# Replacements in an antibody Fv against a peptidase M15A domain

The target is a bacterial peptidase M15A C-terminal domain-containing protein: MTGATANLSPALMAVLTELEQRMGFELRIDSGYRDPTHNEDVGGVEGSEHTHDPADAADVFCQRSITRFRMLHHLLAMGVRRIGIGKTFVHVGVSTSHPQDVCWTYDKGK

The starting Fv, numbered sequentially along each chain: VH: EVQLVESGGGLVQPGGSLRLSCAASGFDFLVYFLHWVRQAPGKGLEWVGLIRQRTGSAIYDPKFQDRATISADNSKNTAYLQMNSLRAEDTAVYYCARNGDGYLAYWGQGTLVTVSS VL: DIQMTQSPSSLSASVGDRVTITCRASRDISIELNWYQQKPGKAPKVLIYYASTLAEGVPSRFSGSGSGTDYTLTISSLQPEDFATYYCLQDNSDPKTFGQGTKVEIK

Modelled complex:
Amino acid sequence: MTGATANLSPALMAVLTELEQRMGFELRIDSGYRDPTHNEDVGGVEGSEHTHDPADAADVFCQRSITRFRMLHHLLAMGVRRIGIGKTFVHVGVSTSHPQDVCWTYDKGK
Amino acid sequence: EVQLVESGGGLVQPGGSLRLSCAASGFDFLVYFLHWVRQAPGKGLEWVGLIRQRTGSAIYDPKFQDRATISADNSKNTAYLQMNSLRAEDTAVYYCARNGDGYLAYWGQGTLVTVSS
Amino acid sequence: DIQMTQSPSSLSASVGDRVTITCRASRDISIELNWYQQKPGKAPKVLIYYASTLAEGVPSRFSGSGSGTDYTLTISSLQPEDFATYYCLQDNSDPKTFGQGTKVEIK
């Protein structure tokens, strides 16, 4: 697992480690922990799981349609309750203080 | 193109040791995990284990864990399977395989290990 | 470990026949079941992954189905080049485990 892996919560790390094993290749984390200023600079919403300390969300690089399907299959099978679908990433969220059992898409350009 | 080439097979006496090599090319060696699978003559396929090349950590089928070591040399894009305390039942073709998107998509040609006195 | 029970262990069929091979897992593997074809002296070749997805370059006469514990490989019209041994592989849990294989012989 490479990229923005610093300061991720133990629960999130456990999910990402298991996902990496199921996918059979090393995950690239394009975004993890964001302090509030950094989160605002990249267009994140206030109170984002990424701003928890340690962070409760990671954006996992995912570009190919077939890879996205498999990634979603595994995340759901592992009981992940917060999933965001971007054009080039999948948001994996483990926060318990945000709405549960949700899967969302991003607006144009994300 | 993805290529996996196993080598290091041959004749070994019972109780001996052998190190097999899997030379990899055509992909980012650090990204995709490499697996070892074996097949005794006239028998089915048997998964031995995998290596996660960046961390050097390996996962084994428990039946091999006490006498097999899977490793990698990342500077050579090569994975290894070390087998110790070899027995006649270890006679097999040993394959190296790589994941696609969560399945074993690419296989080498295999290398034959014969364990006999 | 997840045990894979593959049947039949062998079969003989004529060109043009519909052939069905089954695998049963000892517990739910959530469509993480792959099918491989192996010809004598060759490495296995993936035919189907995730129970039903046809691998690139594989003829459309091959199809897969199933969920939970029960999975099926079908060859809709057997061809002479389909003489081979077929294996299922569960990819749900480590250690990965294969079925014992099905040898298909052409009459």

All structures and outcomes here are computed predictions, untested by experiment.

## Heavy L to H at position 30

Heavy L30, in CDR-H1, only grazes target E26. With histidine here, predicted affinity is about the same, and the starting design remains the current lead. H30 also just brushes E26, so this position probably contributes little.

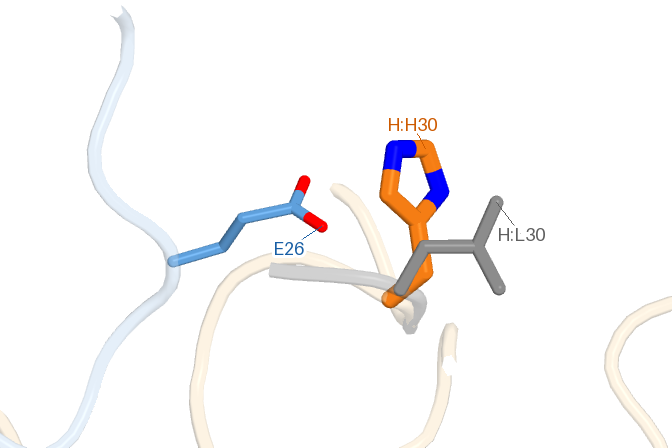
Heavy L to H at position 30 beside target E26, with the old side chain gray, the new one orange and the target blue. Only one of the repeated predictions is pictured each time, with dashes for its possible hydrogen bonds; only those that persist from model to model count as bonds in the text.

## Heavy R to F at position 54, heavy D to W at 101, light I to H at 31

Heavy R54 forms a salt bridge with target E26. Heavy D101 forms one with target R64 and hydrogen-bonds to T67 and R70, while light I31 skims target H73.

This mutant is predicted to bind far less avidly, and it is dropped. It has no reliable modelled pose. Trading charged side chains for aromatics plausibly costs the salt bridges, though no replacement can be blamed individually.

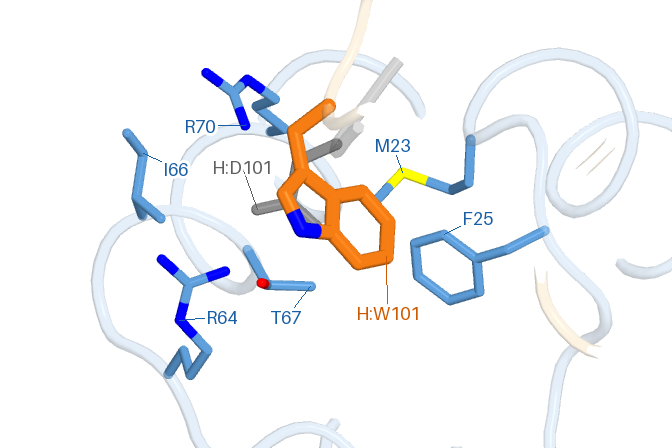
Heavy D to W at position 101, overlaid on the earlier pose, near target R64, T67 and R70.

## Light N to R at position 92

Light N92, in CDR-L3, has no consistent contact with the target. If it became arginine, binding would be expected to improve, so this mutant becomes the current lead. The contacts do not explain why: R92 sits near target R22, a like charge that should repel it.

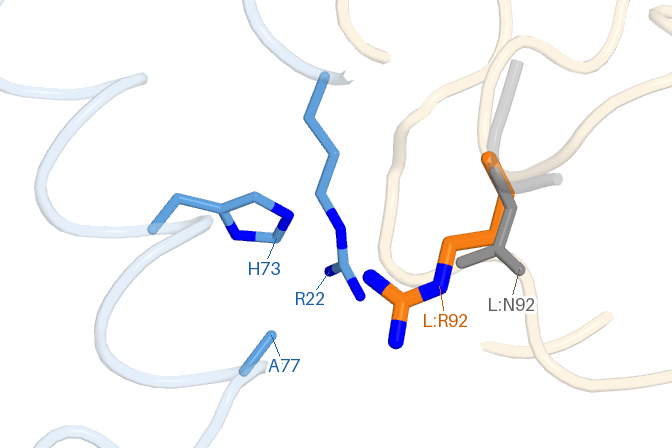
Light N to R at position 92 near target R22, H73 and A77.

## Heavy L to Y at position 30, light I to N at 31, light E to H at 32

Heavy L30 grazes target E26, light I31 brushes target F69 and H73, and light E32 hydrogen-bonds to H73. Were the binder to take on these replacements, the predicted result would be a large loss of binding. The current lead stays. No dependable pose emerges, although changing neighboring CDR-L1 residues may disturb how that loop meets the target helix.

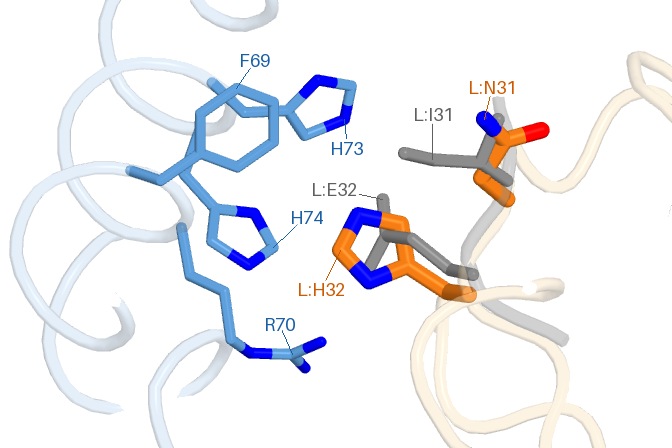
Light I to N at position 31 and E to H at 32, near target F69, R70, H73 and H74.

## Heavy G to E at position 100, light S to E at 30, light D to T at 91

Heavy G100 lightly touches target F25, light S30 lightly touches target H73, and light D91 makes no lasting contact. Predicted affinity improves, and all three replacements enter the current lead.

Heavy E100 joins D101 in pairing with target R64. Light E30 lies loosely by target R22, H73 and A77, and light T91 makes no steady contact. Heavy V31, F33 and D101 gain packing on target F25, E26 and M23 respectively, though D101 loses its bond to R70. Added acid near target arginines is a plausible benefit, but no replacement is tested alone.

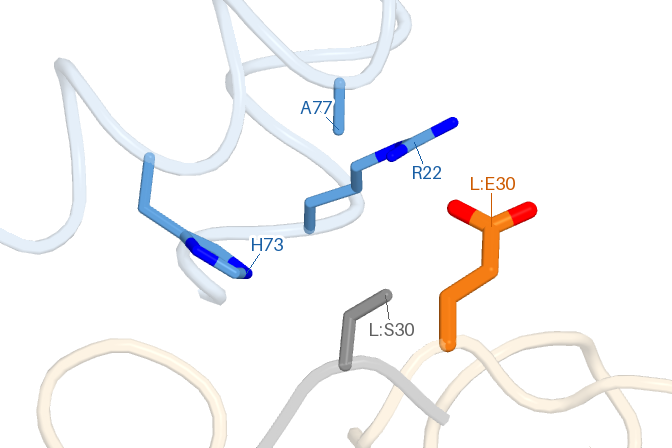
Light S to E at position 30 near target R22, H73 and A77.

## Light D to N at position 94

Light D94, in CDR-L3, hydrogen-bonds to target Q21. With asparagine, the binder is predicted to bind less avidly, so aspartate stays. N94 hardly reaches Q21. The side chains are similar in size, which suggests that the carboxylate is the better hydrogen-bond acceptor here.

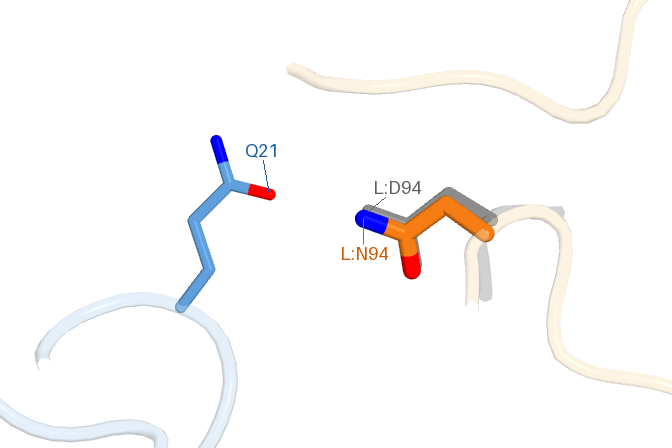
Light D to N at position 94 beside target Q21.

## Light E to Y at position 30, Y to L at 50, T to R at 53

Light E30 grazes target R22, H73 and A77. In CDR-L2, Y50 rests against target R70 and H74 and hydrogen-bonds to H74, while T53 hydrogen-bonds to R70. If these replacements were made, predicted binding would be badly compromised, so none is kept.

Light Y30 packs against target H73, L50 against I66, F69 and R70, and R53 against I66. Meanwhile heavy CDR-H1 loses packing on target F25 and its backbone bond to G24. The new light-chain contacts seem to come at the heavy chain's expense.

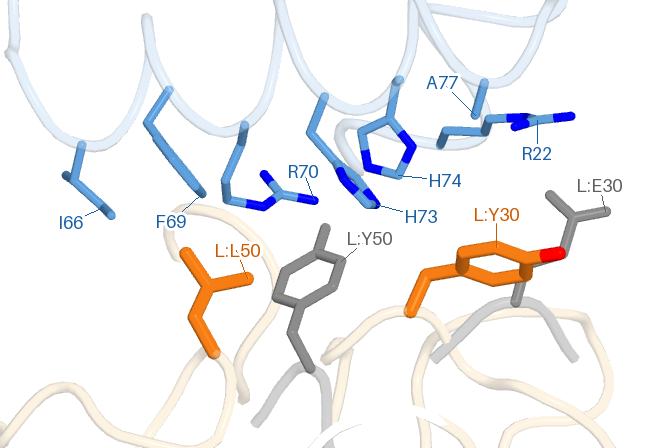
Light E to Y at position 30 and Y to L at 50, near target I66, F69, R70, H73 and H74.

## Heavy R to A at position 54

Heavy R54, in CDR-H2, lies against target T2 and forms a salt bridge with E26. Were it cut back to alanine, the expected result would be a large loss of binding, so arginine stays.

A54 still touches E26 but cannot pair with its charge. Heavy R52 picks up salt bridges to target E20 and E26, yet CDR-H1 loses packing on F25 and E20. R54 probably helps hold the neighboring loop in register.

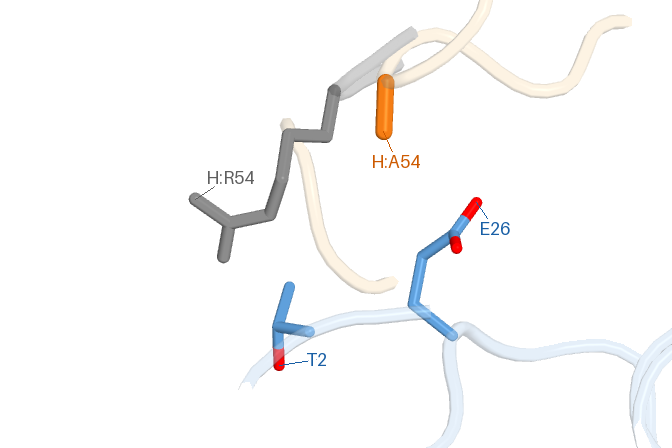
Heavy R to A at position 54 near target T2 and E26.

## Light K to Y at position 96

Light K96, in CDR-L3, has no stable contact with the target. With tyrosine, predicted affinity falls sharply, and lysine is retained. Y96 makes no steady contact either, and light Y49 gains packing on target I66, so the contacts leave the loss unexplained. An indirect effect on loop shape or chain pairing is possible.

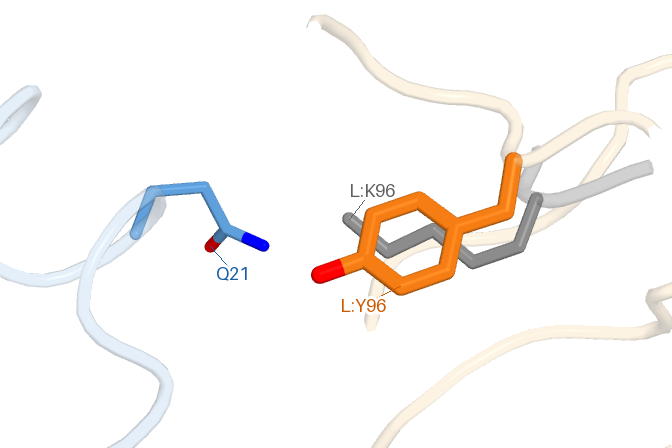
Light K to Y at position 96, shown with target Q21.

## Heavy G to H at position 102, light I to L at 31, light Y to N at 50

Heavy G102 makes a backbone hydrogen bond with target M23. Light I31 lies against target H73, and light Y50 against R70 and H74. This mutant is expected to bind much less avidly and is set aside. Its pose is uncertain. A side chain at heavy 102 could crowd the backbone contact, and asparagine lacks tyrosine's broad ring, but these effects cannot be separated.

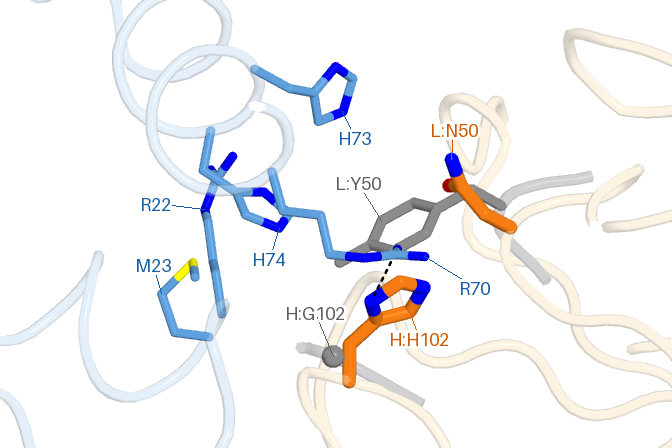
Heavy G to H at position 102 and light Y to N at 50, near target M23, R70 and H74.

## Heavy D to P at position 101

Heavy D101, in CDR-H3, packs against target M23 and T67, hydrogen-bonds to T67 and pairs with R64. If it became proline, modelled binding would be severely compromised, so aspartate stays. No convincing pose is found. Proline removes the charge and constrains the backbone, and either could matter. The earlier tryptophan mutant also lacked this carboxylate.

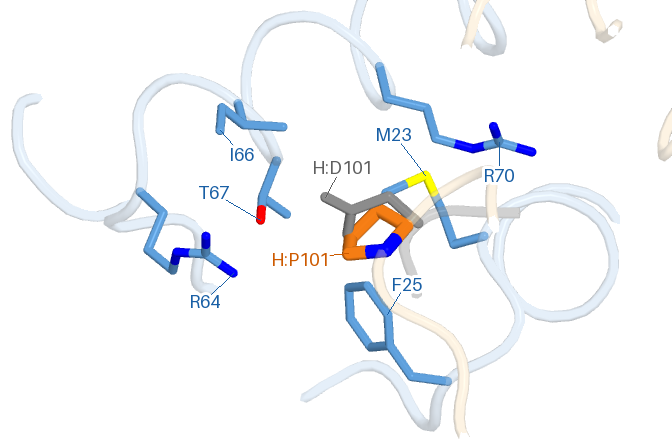
Heavy D to P at position 101 near target M23, R64 and T67.

## Heavy L to F at position 30, heavy F to L at 33, light E to L at 32

Heavy L30 grazes target E26, and light E32 rests on target H74. Heavy F33 packs against target E20, G24, F25 and E26, with a backbone bond to G24. Were the binder to take on these replacements, the predicted result would be much weaker binding, and none is adopted. The mutant cannot be placed reliably. Losing the well-packed F33 ring is one plausible cause.

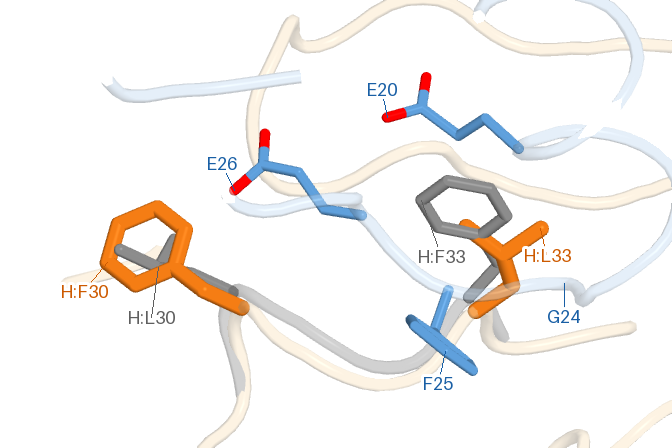
Heavy F to L at position 33 and L to F at 30, overlaid on the earlier pose, near target E20, G24, F25 and E26.

## Heavy F to Y at position 33, heavy E to D at 100, light E to N at 32

Heavy F33 sits against the target loop around G24, heavy E100 pairs with target R64, and light E32 touches target H74. Predicted affinity drops steeply, leaving the current lead unchanged. Again there is no trustworthy pose. Even conservative replacements might matter: tyrosine adds a hydroxyl at a closely packed site, and aspartate has less reach than glutamate.

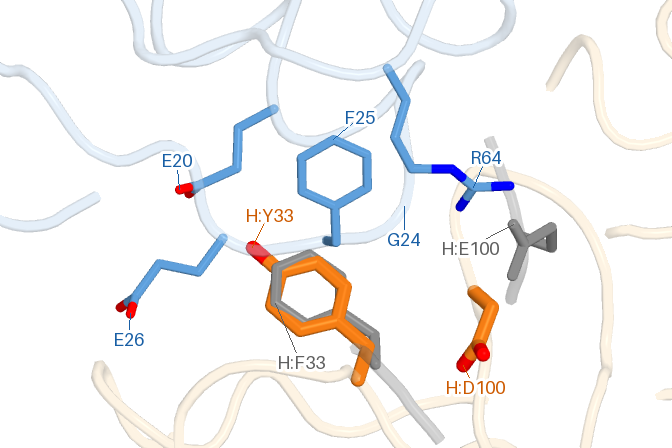
Heavy F to Y at position 33 and E to D at 100, near target E20, G24, F25 and R64.

## Heavy L to M at position 30, heavy V to T at 31, light Y to H at 50

Heavy L30 skims target E26. Heavy V31 packs against target F25 and bonds to the E26 backbone, while light Y50 spans target R70 and H74. With these replacements, the binder is predicted to bind far less avidly, so they are discarded.

Heavy M30 still skims E26, and T31 keeps the backbone bond but loses F25. Light H50 engages R70 without H74. Heavy D101 and light E32 gain salt bridges to target R70, but the heavy E100–target R64 pair and heavy F33's bond to G24 disappear. The interface seems to shift toward R70 at a net cost.

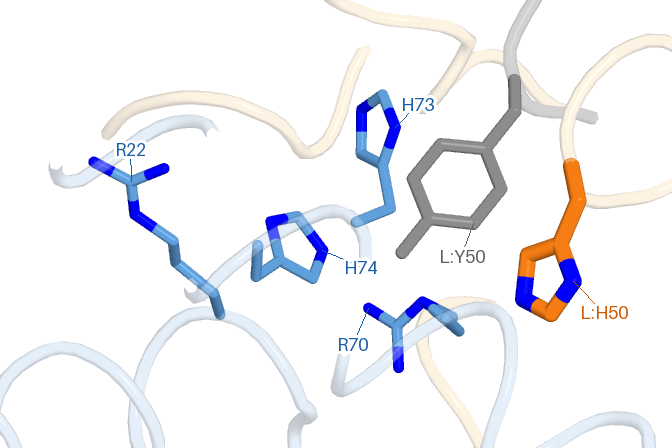
Light Y to H at position 50 near target R70, H73 and H74.

## Light E to P at position 32

Light E32, in CDR-L1, lies against target H74. If it became proline, binding would be expected to improve, and this mutant becomes the current lead.

P32 only brushes H73 and H74, but light E30 gains a backbone hydrogen bond to target H73. Light R92 gains one to target Q21 and packs against R22. Light D94 loses its hydrogen bond to Q21, and heavy R54 its contact with T2. Proline may fix the loop in a useful shape, which histidine, leucine and asparagine would not do, although those appeared only alongside other replacements.

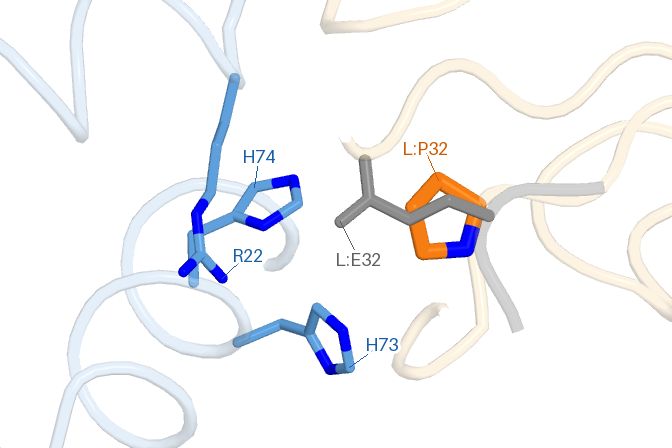
Light E to P at position 32 near target R22, H73 and H74.

## Light Y to R at position 50

Light Y50 packs against target R70 and H74 and hydrogen-bonds to H74. Were it to become arginine, the expected result would be a large loss of binding, so tyrosine stays. No reliable pose remains. Repulsion from target R70 is possible, but mutants with leucine, asparagine or histidine here also fared badly, suggesting that tyrosine's ring and hydroxyl suit this site.

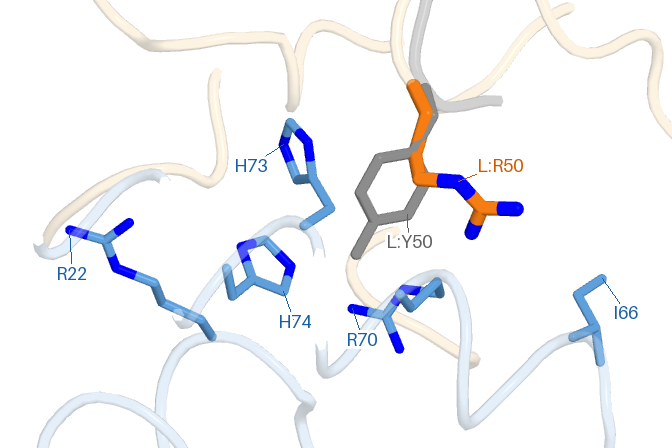
Light Y to R at position 50 near target R70, H73 and H74.

## What this target wants from a binder

The best design carries heavy E100 and light E30, P32, T91 and R92, and is predicted to bind far better than the start, with a confidently modelled interface: VH: EVQLVESGGGLVQPGGSLRLSCAASGFDFLVYFLHWVRQAPGKGLEWVGLIRQRTGSAIYDPKFQDRATISADNSKNTAYLQMNSLRAEDTAVYYCARNEDGYLAYWGQGTLVTVSS VL: DIQMTQSPSSLSASVGDRVTITCRASRDIEIPLNWYQQKPGKAPKVLIYYASTLAEGVPSRFSGSGSGTDYTLTISSLQPEDFATYYCLQTRSDPKTFGQGTKVEIK

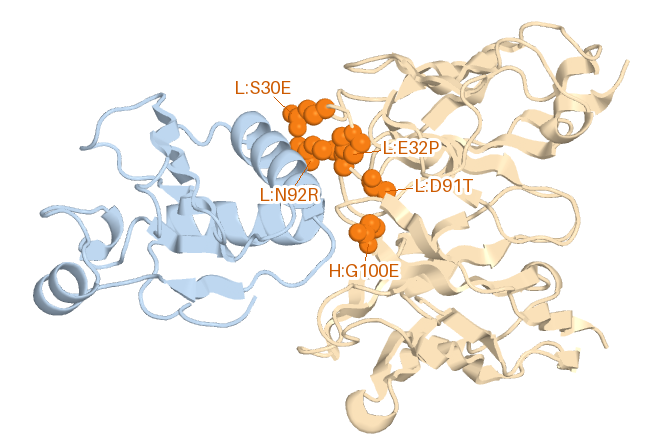
The final complex, with the target pale blue, the binder pale orange and the replaced side chains as orange spheres.

The predictions favor a heavy chain that grips the target's M23–E26 stretch through backbone hydrogen bonds from V31, F33 and G102, with nonpolar packing from V31, Y32 and F33. They also favor matched charges: arginine at heavy 54 for target E26, and acids at heavy 100 and 101 for target R64.

On the light chain, they favor tyrosine at 50 against target R70 and H74, threonine at 53 bonding to R70, proline at 32, and aspartate at 94 beside Q21. In the final model, light E30 pairs with target R22, and light R92 with target E18.

The predictions argue against removing the charges at heavy 54 and 101, replacing light Y50, or putting tyrosine at light 96. Above all, they disfavor new contacts that loosen the heavy chain's hold on target G24 and F25.